Target, a CheY-like receiver from Vibrio: MLAVFFYTERTVDNTKEQLIGLQKDILASANTMLMMRRHEKDFIARVDTKYLERMEDEYLSILSQIGQINIGVATSGIEIDYDGQTALSRVDDYTQRFFKLSELVLLIHGDNQQEGLIEHFKNKALAFERALIDADSRSMDLSHYRQKISCTSSSQPSTQKSYQESNVICLS

Starting nanobody (VHH), numbered sequentially rather than by an antibody scheme: QVQLQESGGGLVQAGGSLRLSCAVSGIIFSRYIIYWYRQAPGKQRELVAIILRLGRTIYADSAKGRFTISRDNTKNTVYLQMDNLKPEDTAVYYCNAKRDYNEYWGQGTQVTVSS

Structure prediction before any mutation:
């Protein structure tokens, strides 16, 4: 029967188009996941809050893509080995962990509007090093002054009279 | 013209609460990430909290457990609920809205916590 052959051929062609569409959607979701991982790396490397916005954009994109895949699987009429619920769960878990990590990253490194812990401790360390340099300079000055005092007042004043009785000025 | 207007600051005793508001106009508010910063006299500006477009929140350590950021996209307003306030929370609090290269600041609202 010619009608049966034409119907069968049209059904096979429709199924091929549905499977091609599903394959395209699955590839797009994989690419979106790669972009999410790139934004994570970029955020950690540059600590710019724009990567939080980009991660949100990719999250919305991948949710839409998984939704389209689930619809396509349900309507294809063919059993397809795709677990959309597990995919959604993994994306949600990844995204939640990333935004929780972002709190620590911003604390350690700051952003363009605030100093982070690393810069804060660098500033404290520089101030401490400056104080040590100043103390070393004073210690060197005091050592020179002790040489003059030792030469000038070997008998040591302790009263007004002792002060007046000081003392031999060292003559070279 | 873009405007961010903070309100709700004032004087409060330690242990008390305040709710700050930031009313935003002149932008598509739902597309912006909103930040609260604070700056005490003689100190560096400090991040307090971030609220993302989808409502996820990011808190500085000094704010965790005491402060709550929220947004109402129908009123174009961000809130900072501050509980169990301490004298070290005394500062001018600023809201800040960012999207890509666009960044806008409010004028700030004073919060003073007395011991």
């Amino acid at each position: 029967m010619l009608a049966v052959f034409f119907y069968t051929e049209r059904t096979v062609d429709n199924t091929k188009e549905q499977l091609i569409g599903l394959q395209k959607d699955i590839l797009a979701s994989a690419n979106t996941m790669l972009m999410m991982r790139r934004h994570e790396k970029d955020f950690i490397a540059r600590v710019d809050t724009k990567y939080l916005e980009r991660m949100e954009d990719e999250y919305l994109s991948i949710l839409s893509q998984i939704g389209q895949i689930n619809i396509g699987v349900a309507t294809s009429g063919i059993e397809i080995d795709y677990d959309g619920q597990t995919a959604l769960s993994r994306v949600d878990d990844y995204t939640q962990r990333f935004f929780k990590l972002s709190e620590l990253v911003l604390l350690i490194h700051g952003d363009n509007q605030q100093e982070g812990l690393i810069e804060h401790f660098k500033n404290k360390a520089l101030a401490f090093e400056r104080a040590l340099i100043d103390a070393d300079s004073r210690s060197m000055d005091l050592s020179h002054y002790r040489q003059k005092i030792s030469c000038t007042s070997s008998s040591q004043p302790s009263t007004q009279k002792s002060y007046q009785e000081s003392n031999v000025i060292c003559l070279s | 013209q873009v405007q961010l207007q903070e309100s709700g600051g004032g004087l409060v005793q330690a242990g008390g609460s305040l709710r700050l508001s930031c009313a935003v106009s002149g932008i598509i508010f739902s597309r912006y990430i909103i930040y609260w910063y604070r700056q005490a006299p003689g100190k560096q500006r400090e991040l307090v909290a971030i609220i993302l477009r989808l409502g996820r929140t990011i808190y500085a350590d000094s704010a965790k457990g005491r402060f709550t950021i929220s947004r109402d996209n129908t009123k174009n307003t961000v809130y900072l609920q501050m509980d169990n306030l301490k004298p070290e929370d005394t500062a001018v609090y600023y809201c800040n809205a960012k999207r890509d290269y666009n960044e806008y600041w409010g004028q700030g609202t004073q919060v003073t916590v007395s011991s």

Nothing here is measured experimentally: all structures and binding effects are computational predictions.

## Round 1

Q: Does the CDR3 substitution Lys98→Arg make a stronger binder than the starting nanobody, or a weaker one?

A: A stronger one, by prediction. The starting design has no reliable pose, whereas Arg98 hydrogen-bonds to target Thr49 and forms a salt bridge with Asp111. Arginine's broad charged tip may help it reach both. This becomes the current lead.

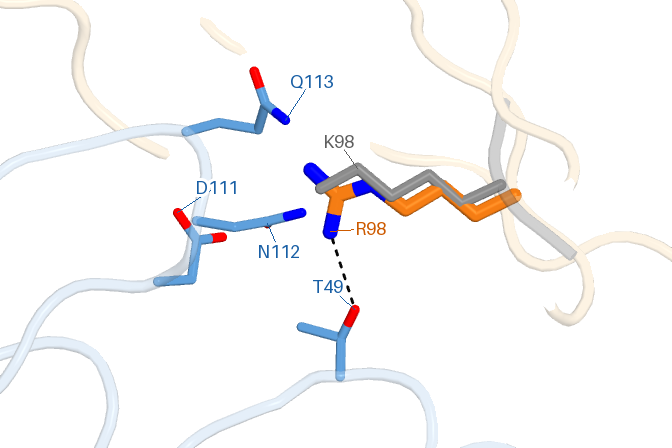
Lys98→Arg near Thr49 and Asp111, with the old side chain gray, the new one orange and target residues blue. These views use one predicted model apiece and draw its polar contacts as dashes; some don't hold up in repeat predictions, and the text doesn't count them.

## Round 2

Q: Should I worry about Leu52→Ile in CDR2 with Arg99→Met in CDR3?

A: Yes, binding is predicted to worsen sharply. Leu52 rests against target Glu56 and Phe99, while Arg99 only grazes Glu53. The variant has no dependable pose, perhaps because isoleucine branches too near the backbone to fit.

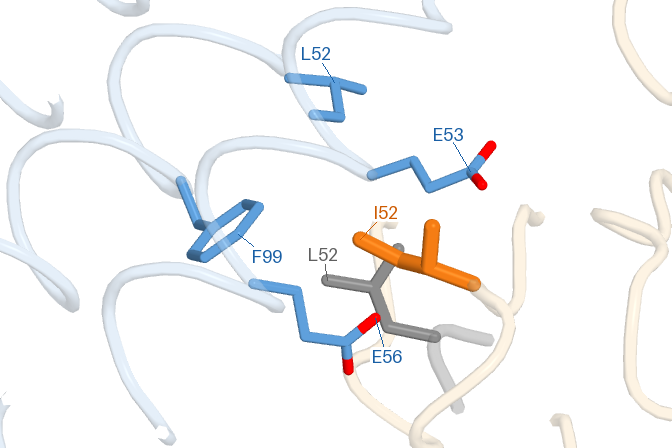
Leu52→Ile near target Glu56 and Phe99.

## Round 3

Q: How does Tyr35→Phe in CDR1 with Ile58→Phe in CDR2 affect recognition?

A: Predicted recognition suffers badly. Phe35 lacks the hydroxyl that can hydrogen-bond to target Thr49, and Phe58 brings a bulky ring where isoleucine fits against target Leu52 and Glu103. Either could explain why no convincing pose emerges.

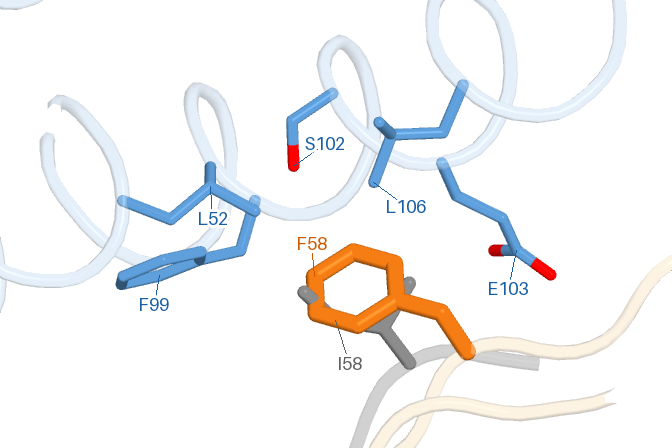
Ile58→Phe near target Leu52, Phe99 and Glu103.

## Round 4

Q: Is binding better after Ile33→Val in CDR1 and Arg56→Tyr in CDR2?

A: Better, the prediction says. Val33 keeps isoleucine's contact with target Glu53, which Tyr35 now hydrogen-bonds. Arg56 lies against target Phe99 alone, but Tyr56 also covers Tyr59, Thr95 and Gln96, suggesting that a ring suits this partly aromatic patch. Both substitutions enter the current lead.

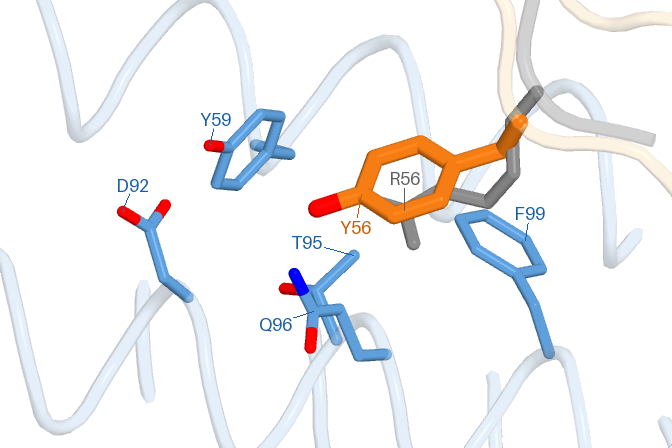
Arg56→Tyr near target Tyr59, Thr95, Gln96 and Phe99.

## Round 5

Q: With Leu54→Ile and Ile58→Tyr in CDR2, is the binder stronger or weaker than the current lead?

A: Much weaker, as modelled, with no trustworthy pose. Leu54 nestles against target Tyr59 and Leu60, and Ile58 against target Leu52, Phe99 and Glu103. Altered branching or added bulk may spoil these fits.

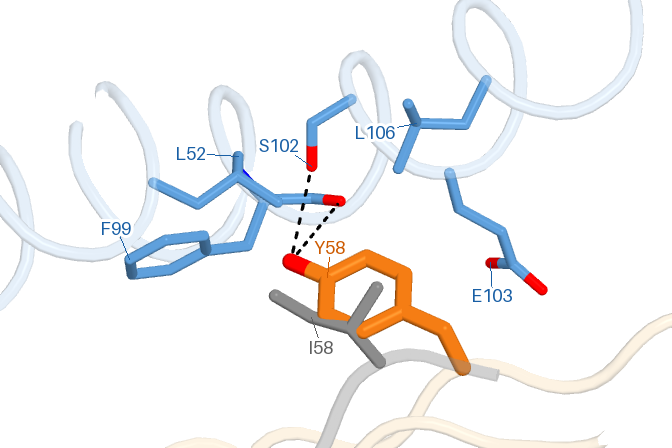
Ile58→Tyr near target Leu52, Phe99 and Glu103.

## Round 6

Q: Might Ile50→Thr in CDR2 with Tyr101→Phe in CDR3 wreck binding?

A: Yes, a large loss is predicted. Ile50 only brushes target Thr49 and Leu52, and Tyr101 brushes Arg54; neither replacement keeps a steady contact. Binder Tyr35 also loses its hydrogen bond to Thr49, so Ile50 may help position its neighbours.

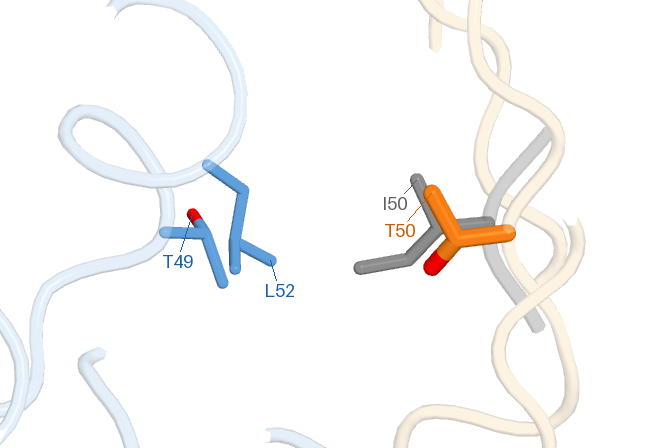
Ile50→Thr near target Thr49 and Leu52.

## Round 7

Q: What do Leu52→Thr and Leu54→Phe in CDR2 do to recognition?

A: It suffers in the model. Thr52 adds a hydrogen bond to target Glu56, and Phe54 keeps leucine's contacts while also leaning on Glu56. Binder Val33 and Tyr35 lose their hold on target Glu53, but other contacts form, so the cause is unclear.

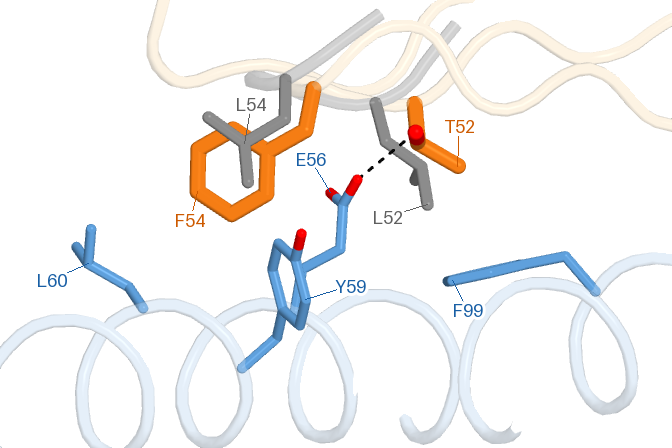
Leu52→Thr and Leu54→Phe near target Glu56, Tyr59, Leu60 and Phe99.

## Round 8

Q: Is binding better after Arg53→Ala and Tyr56→Ser in CDR2?

A: No, it is predicted to be far worse, with no reliable pose. Alanine cannot make Arg53's salt bridges to target Glu56 and Asp57, and serine is too small to cover the patch around target Phe99. Both losses may count.

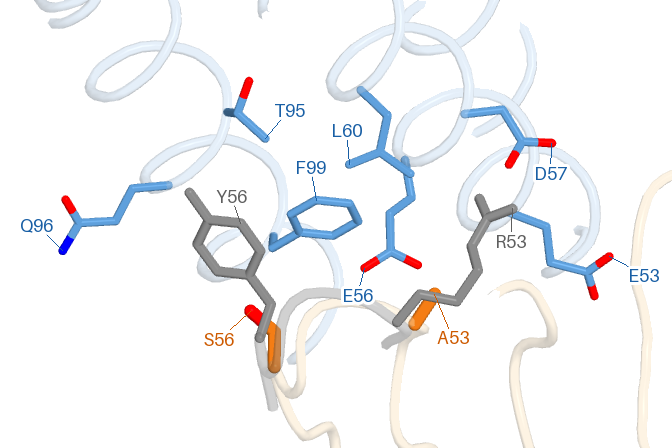
Arg53→Ala and Tyr56→Ser near target Glu56, Asp57, Gln96 and Phe99.

## Round 9

Q: Does Tyr101→Asp alone in CDR3 make a stronger or weaker binder?

A: Neither; predicted binding is about equal. Tyr101 scarcely reaches target Arg54 and Asp101 finds no steady partner, so the ring seems dispensable. The current lead keeps Tyr101.

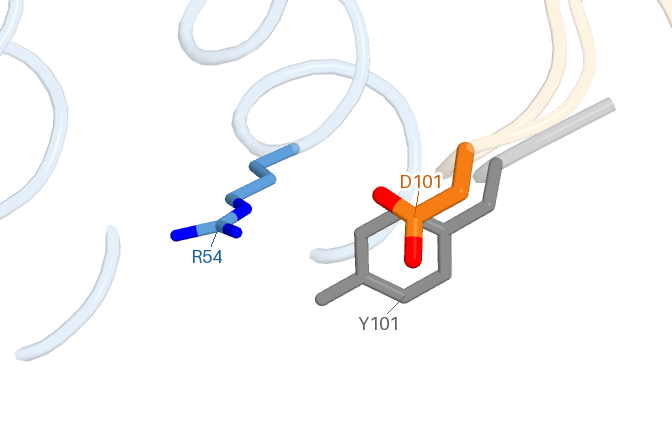
Tyr101→Asp near target Arg54.

## Round 10

Q: Should I worry about Leu54→Ile with Ile58→Leu in CDR2?

A: Yes, predicted binding falls steeply. Ile54 retains leucine's contacts, but Leu58 leaves target Leu52 and Phe99, touching only Ser102 and Glu103. Binder Lys64 also stops packing against Glu103. Even between isomers, shape appears to matter.

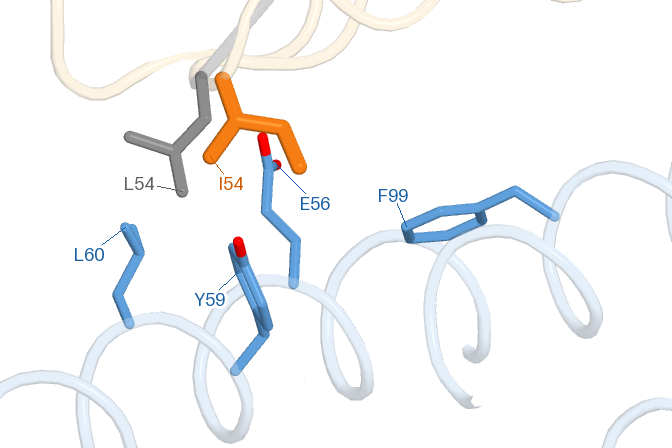
Leu54→Ile near target Glu56, Tyr59 and Leu60.

## Round 11

Q: How does recognition respond to Val33→Lys in CDR1 with Arg99→Tyr in CDR3?

A: It is expected to decline. Lys33 turns valine's contact with target Glu53 into salt bridges with Glu53 and Asp57, while Tyr99 loses arginine's faint touch on Glu53. The pose shifts, pulling binder Tyr35 off target Thr49 and binder Tyr37 off Gln113, which may outweigh the new charge pairing.

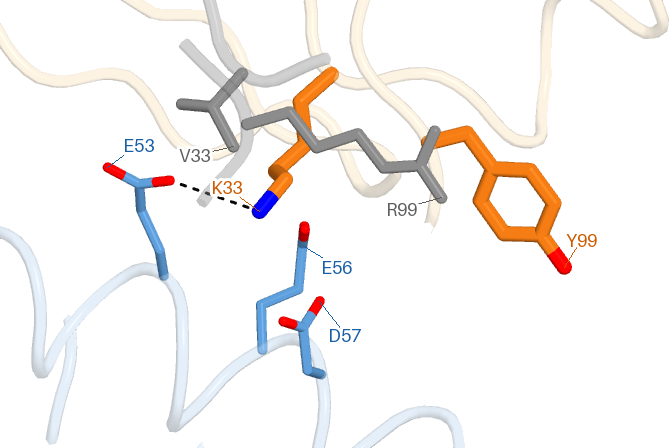
Val33→Lys and Arg99→Tyr near target Glu53, Glu56 and Asp57.

## Round 12

Q: Is binding better after Tyr56→Phe in CDR2 and Tyr101→Asp in CDR3?

A: Yes, the model rates it better. Phe56 keeps tyrosine's contacts and adds target Glu56, while Asp101 now forms a salt bridge with target Lys50. Binder Val33 and Tyr35 loosen from Glu53. Since Asp101 alone is neutral, Phe56 probably matters, by itself or in partnership. Both join the current lead.

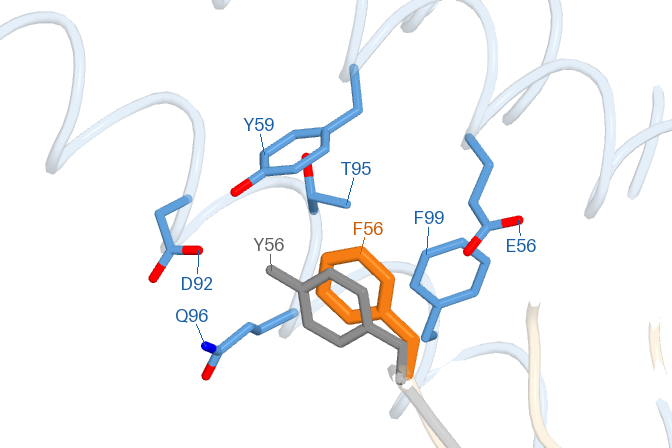
Tyr56→Phe near target Glu56, Tyr59, Thr95, Gln96 and Phe99.

## Round 13

Q: Do Leu52→Thr in CDR2 and Arg98→Glu in CDR3 give a stronger or weaker binder?

A: A weaker one, by prediction. Thr52 gains a hydrogen bond to target Glu56 but gives up the hydrophobic contact with the target's own Leu52. Glu98 still hydrogen-bonds to Thr49, though its negative charge may sit poorly near target Asp111.

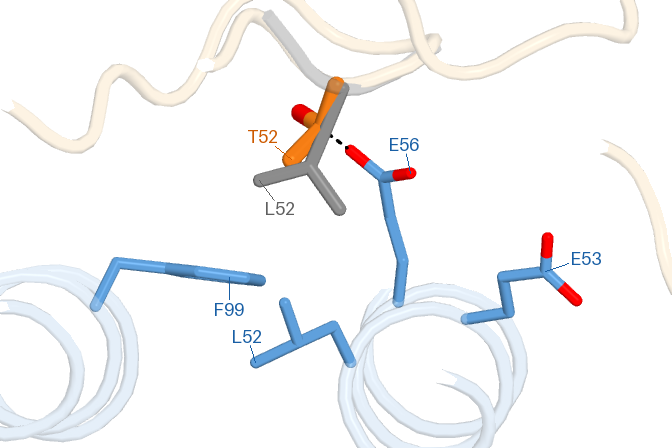
Leu52→Thr near target Leu52, Glu56 and Phe99.

## Round 14

Q: Could Val33→Ile in CDR1 with Ile58→Met in CDR2 damage binding?

A: Yes, severely, in the prediction. Ile33 touches target Glu53 more than valine does, and Met58 keeps isoleucine's partners. Yet binder Tyr37 and Arg45 lose target Gln113, and Arg98 loses Thr49. Because an earlier lead tolerates Ile33, flexible methionine is the likelier cause.

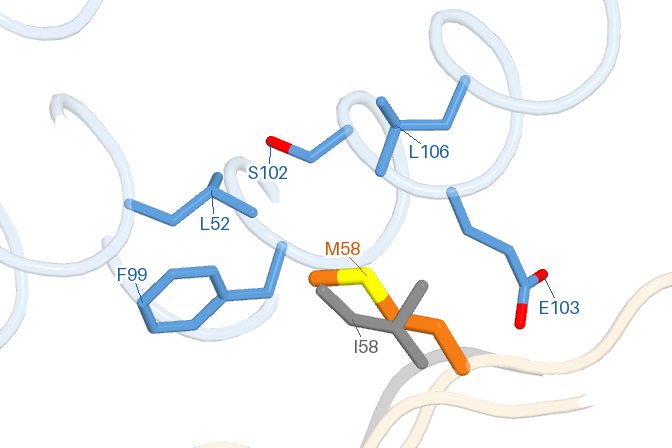
Ile58→Met near target Leu52, Phe99, Ser102 and Glu103.

## Round 15

Q: What is the effect of Phe56→Tyr and Ile58→Arg in CDR2 on recognition?

A: Modelled recognition drops sharply, and no credible pose remains. Tyrosine covers much the same patch as Phe56 in an earlier lead, so suspicion falls on Arg58, a long, charged residue where isoleucine meets hydrophobic target Leu52 and Phe99.

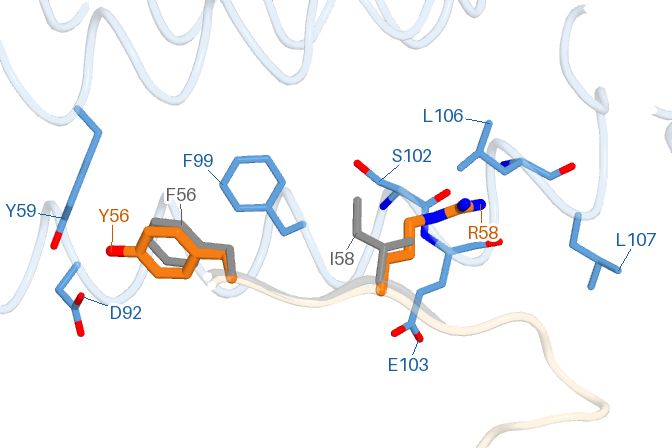
Phe56→Tyr and Ile58→Arg, laid onto the earlier design's pose, near target Tyr59, Phe99 and Glu103.

## Round 16

Q: Is binding better after Leu52→Glu in CDR2 and Arg98→Asn in CDR3?

A: No, it is computed to be far worse, without a dependable pose. Glu52 would trade hydrophobic packing for a negative charge beside target Glu56, and the shorter Asn98 may not reach target Thr49.

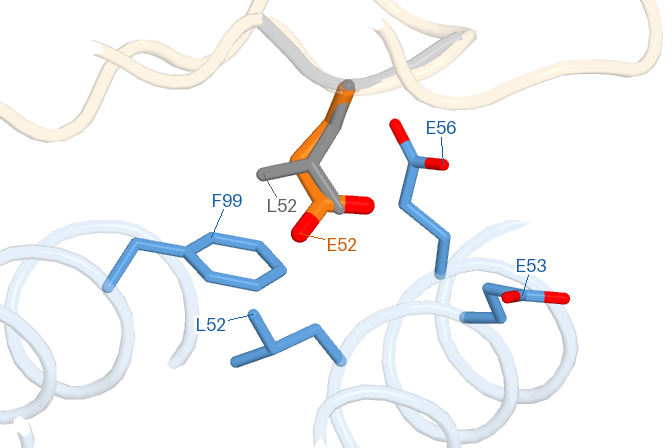
Leu52→Glu, laid onto the earlier design's pose, near target Leu52, Glu53, Glu56 and Phe99.

## Round 17

Q: With Arg53→Lys and Ile58→Ser in CDR2, is the binder stronger or weaker?

A: Far weaker, by prediction, with no settled pose. Lysine keeps the charge but may not match arginine's network with target Glu53, Glu56 and Asp57. Serine lacks isoleucine's bulk against target Leu52 and Phe99.

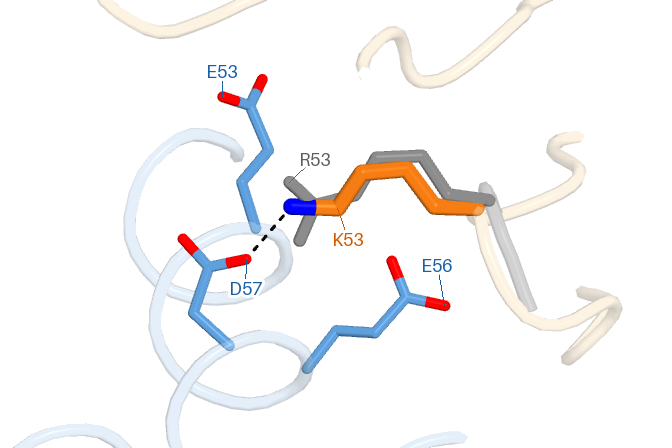
Arg53→Lys near target Glu53, Glu56 and Asp57.

## What the target wants

The best design comes from round 12 and differs from the start by Ile33→Val, Arg56→Phe, Lys98→Arg and Tyr101→Asp. It is predicted to bind far better, with moderate confidence in its interface.

Final sequence: QVQLQESGGGLVQAGGSLRLSCAVSGIIFSRYVIYWYRQAPGKQRELVAIILRLGFTIYADSAKGRFTISRDNTKNTVYLQMDNLKPEDTAVYYCNARRDDNEYWGQGTQVTVSS

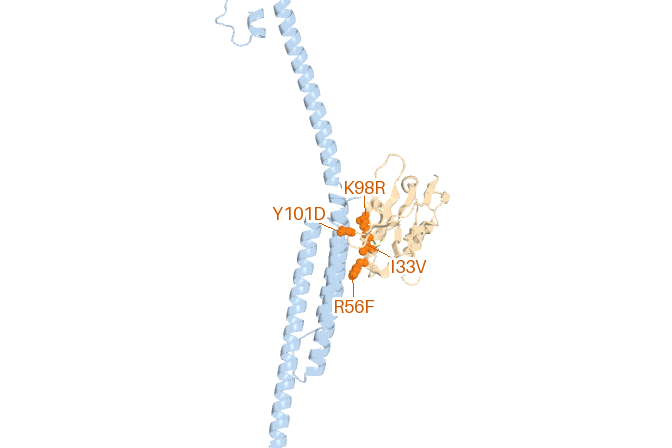
The final complex, with the target pale blue, the binder pale orange and side chains that differ from the start as orange spheres.

The predictions favor a largely hydrophobic CDR2 against the target's helices: binder Leu52 and Ile58 on target Leu52 and Phe99, Leu54 on Tyr59 and Leu60, and an aromatic ring at binder position 56 spanning Tyr59, Thr95, Gln96 and Phe99.

Around this they favor matched polar partners: binder Arg53 for target Glu56 and Asp57, Tyr35 and Arg98 for Thr49, and Asp101 for Lys50. Framework Tyr37, Arg45, Leu47 and Trp105 hold the target loop from Asp111 to Gln114, and binder Lys64 pairs with target Glu103.

They discourage replacing binder Ile58, Leu52, Leu54 or Arg53, even conservatively, though each is only ever changed alongside another residue. They also disfavor adding a hydrogen bond or salt bridge at the expense of existing packing.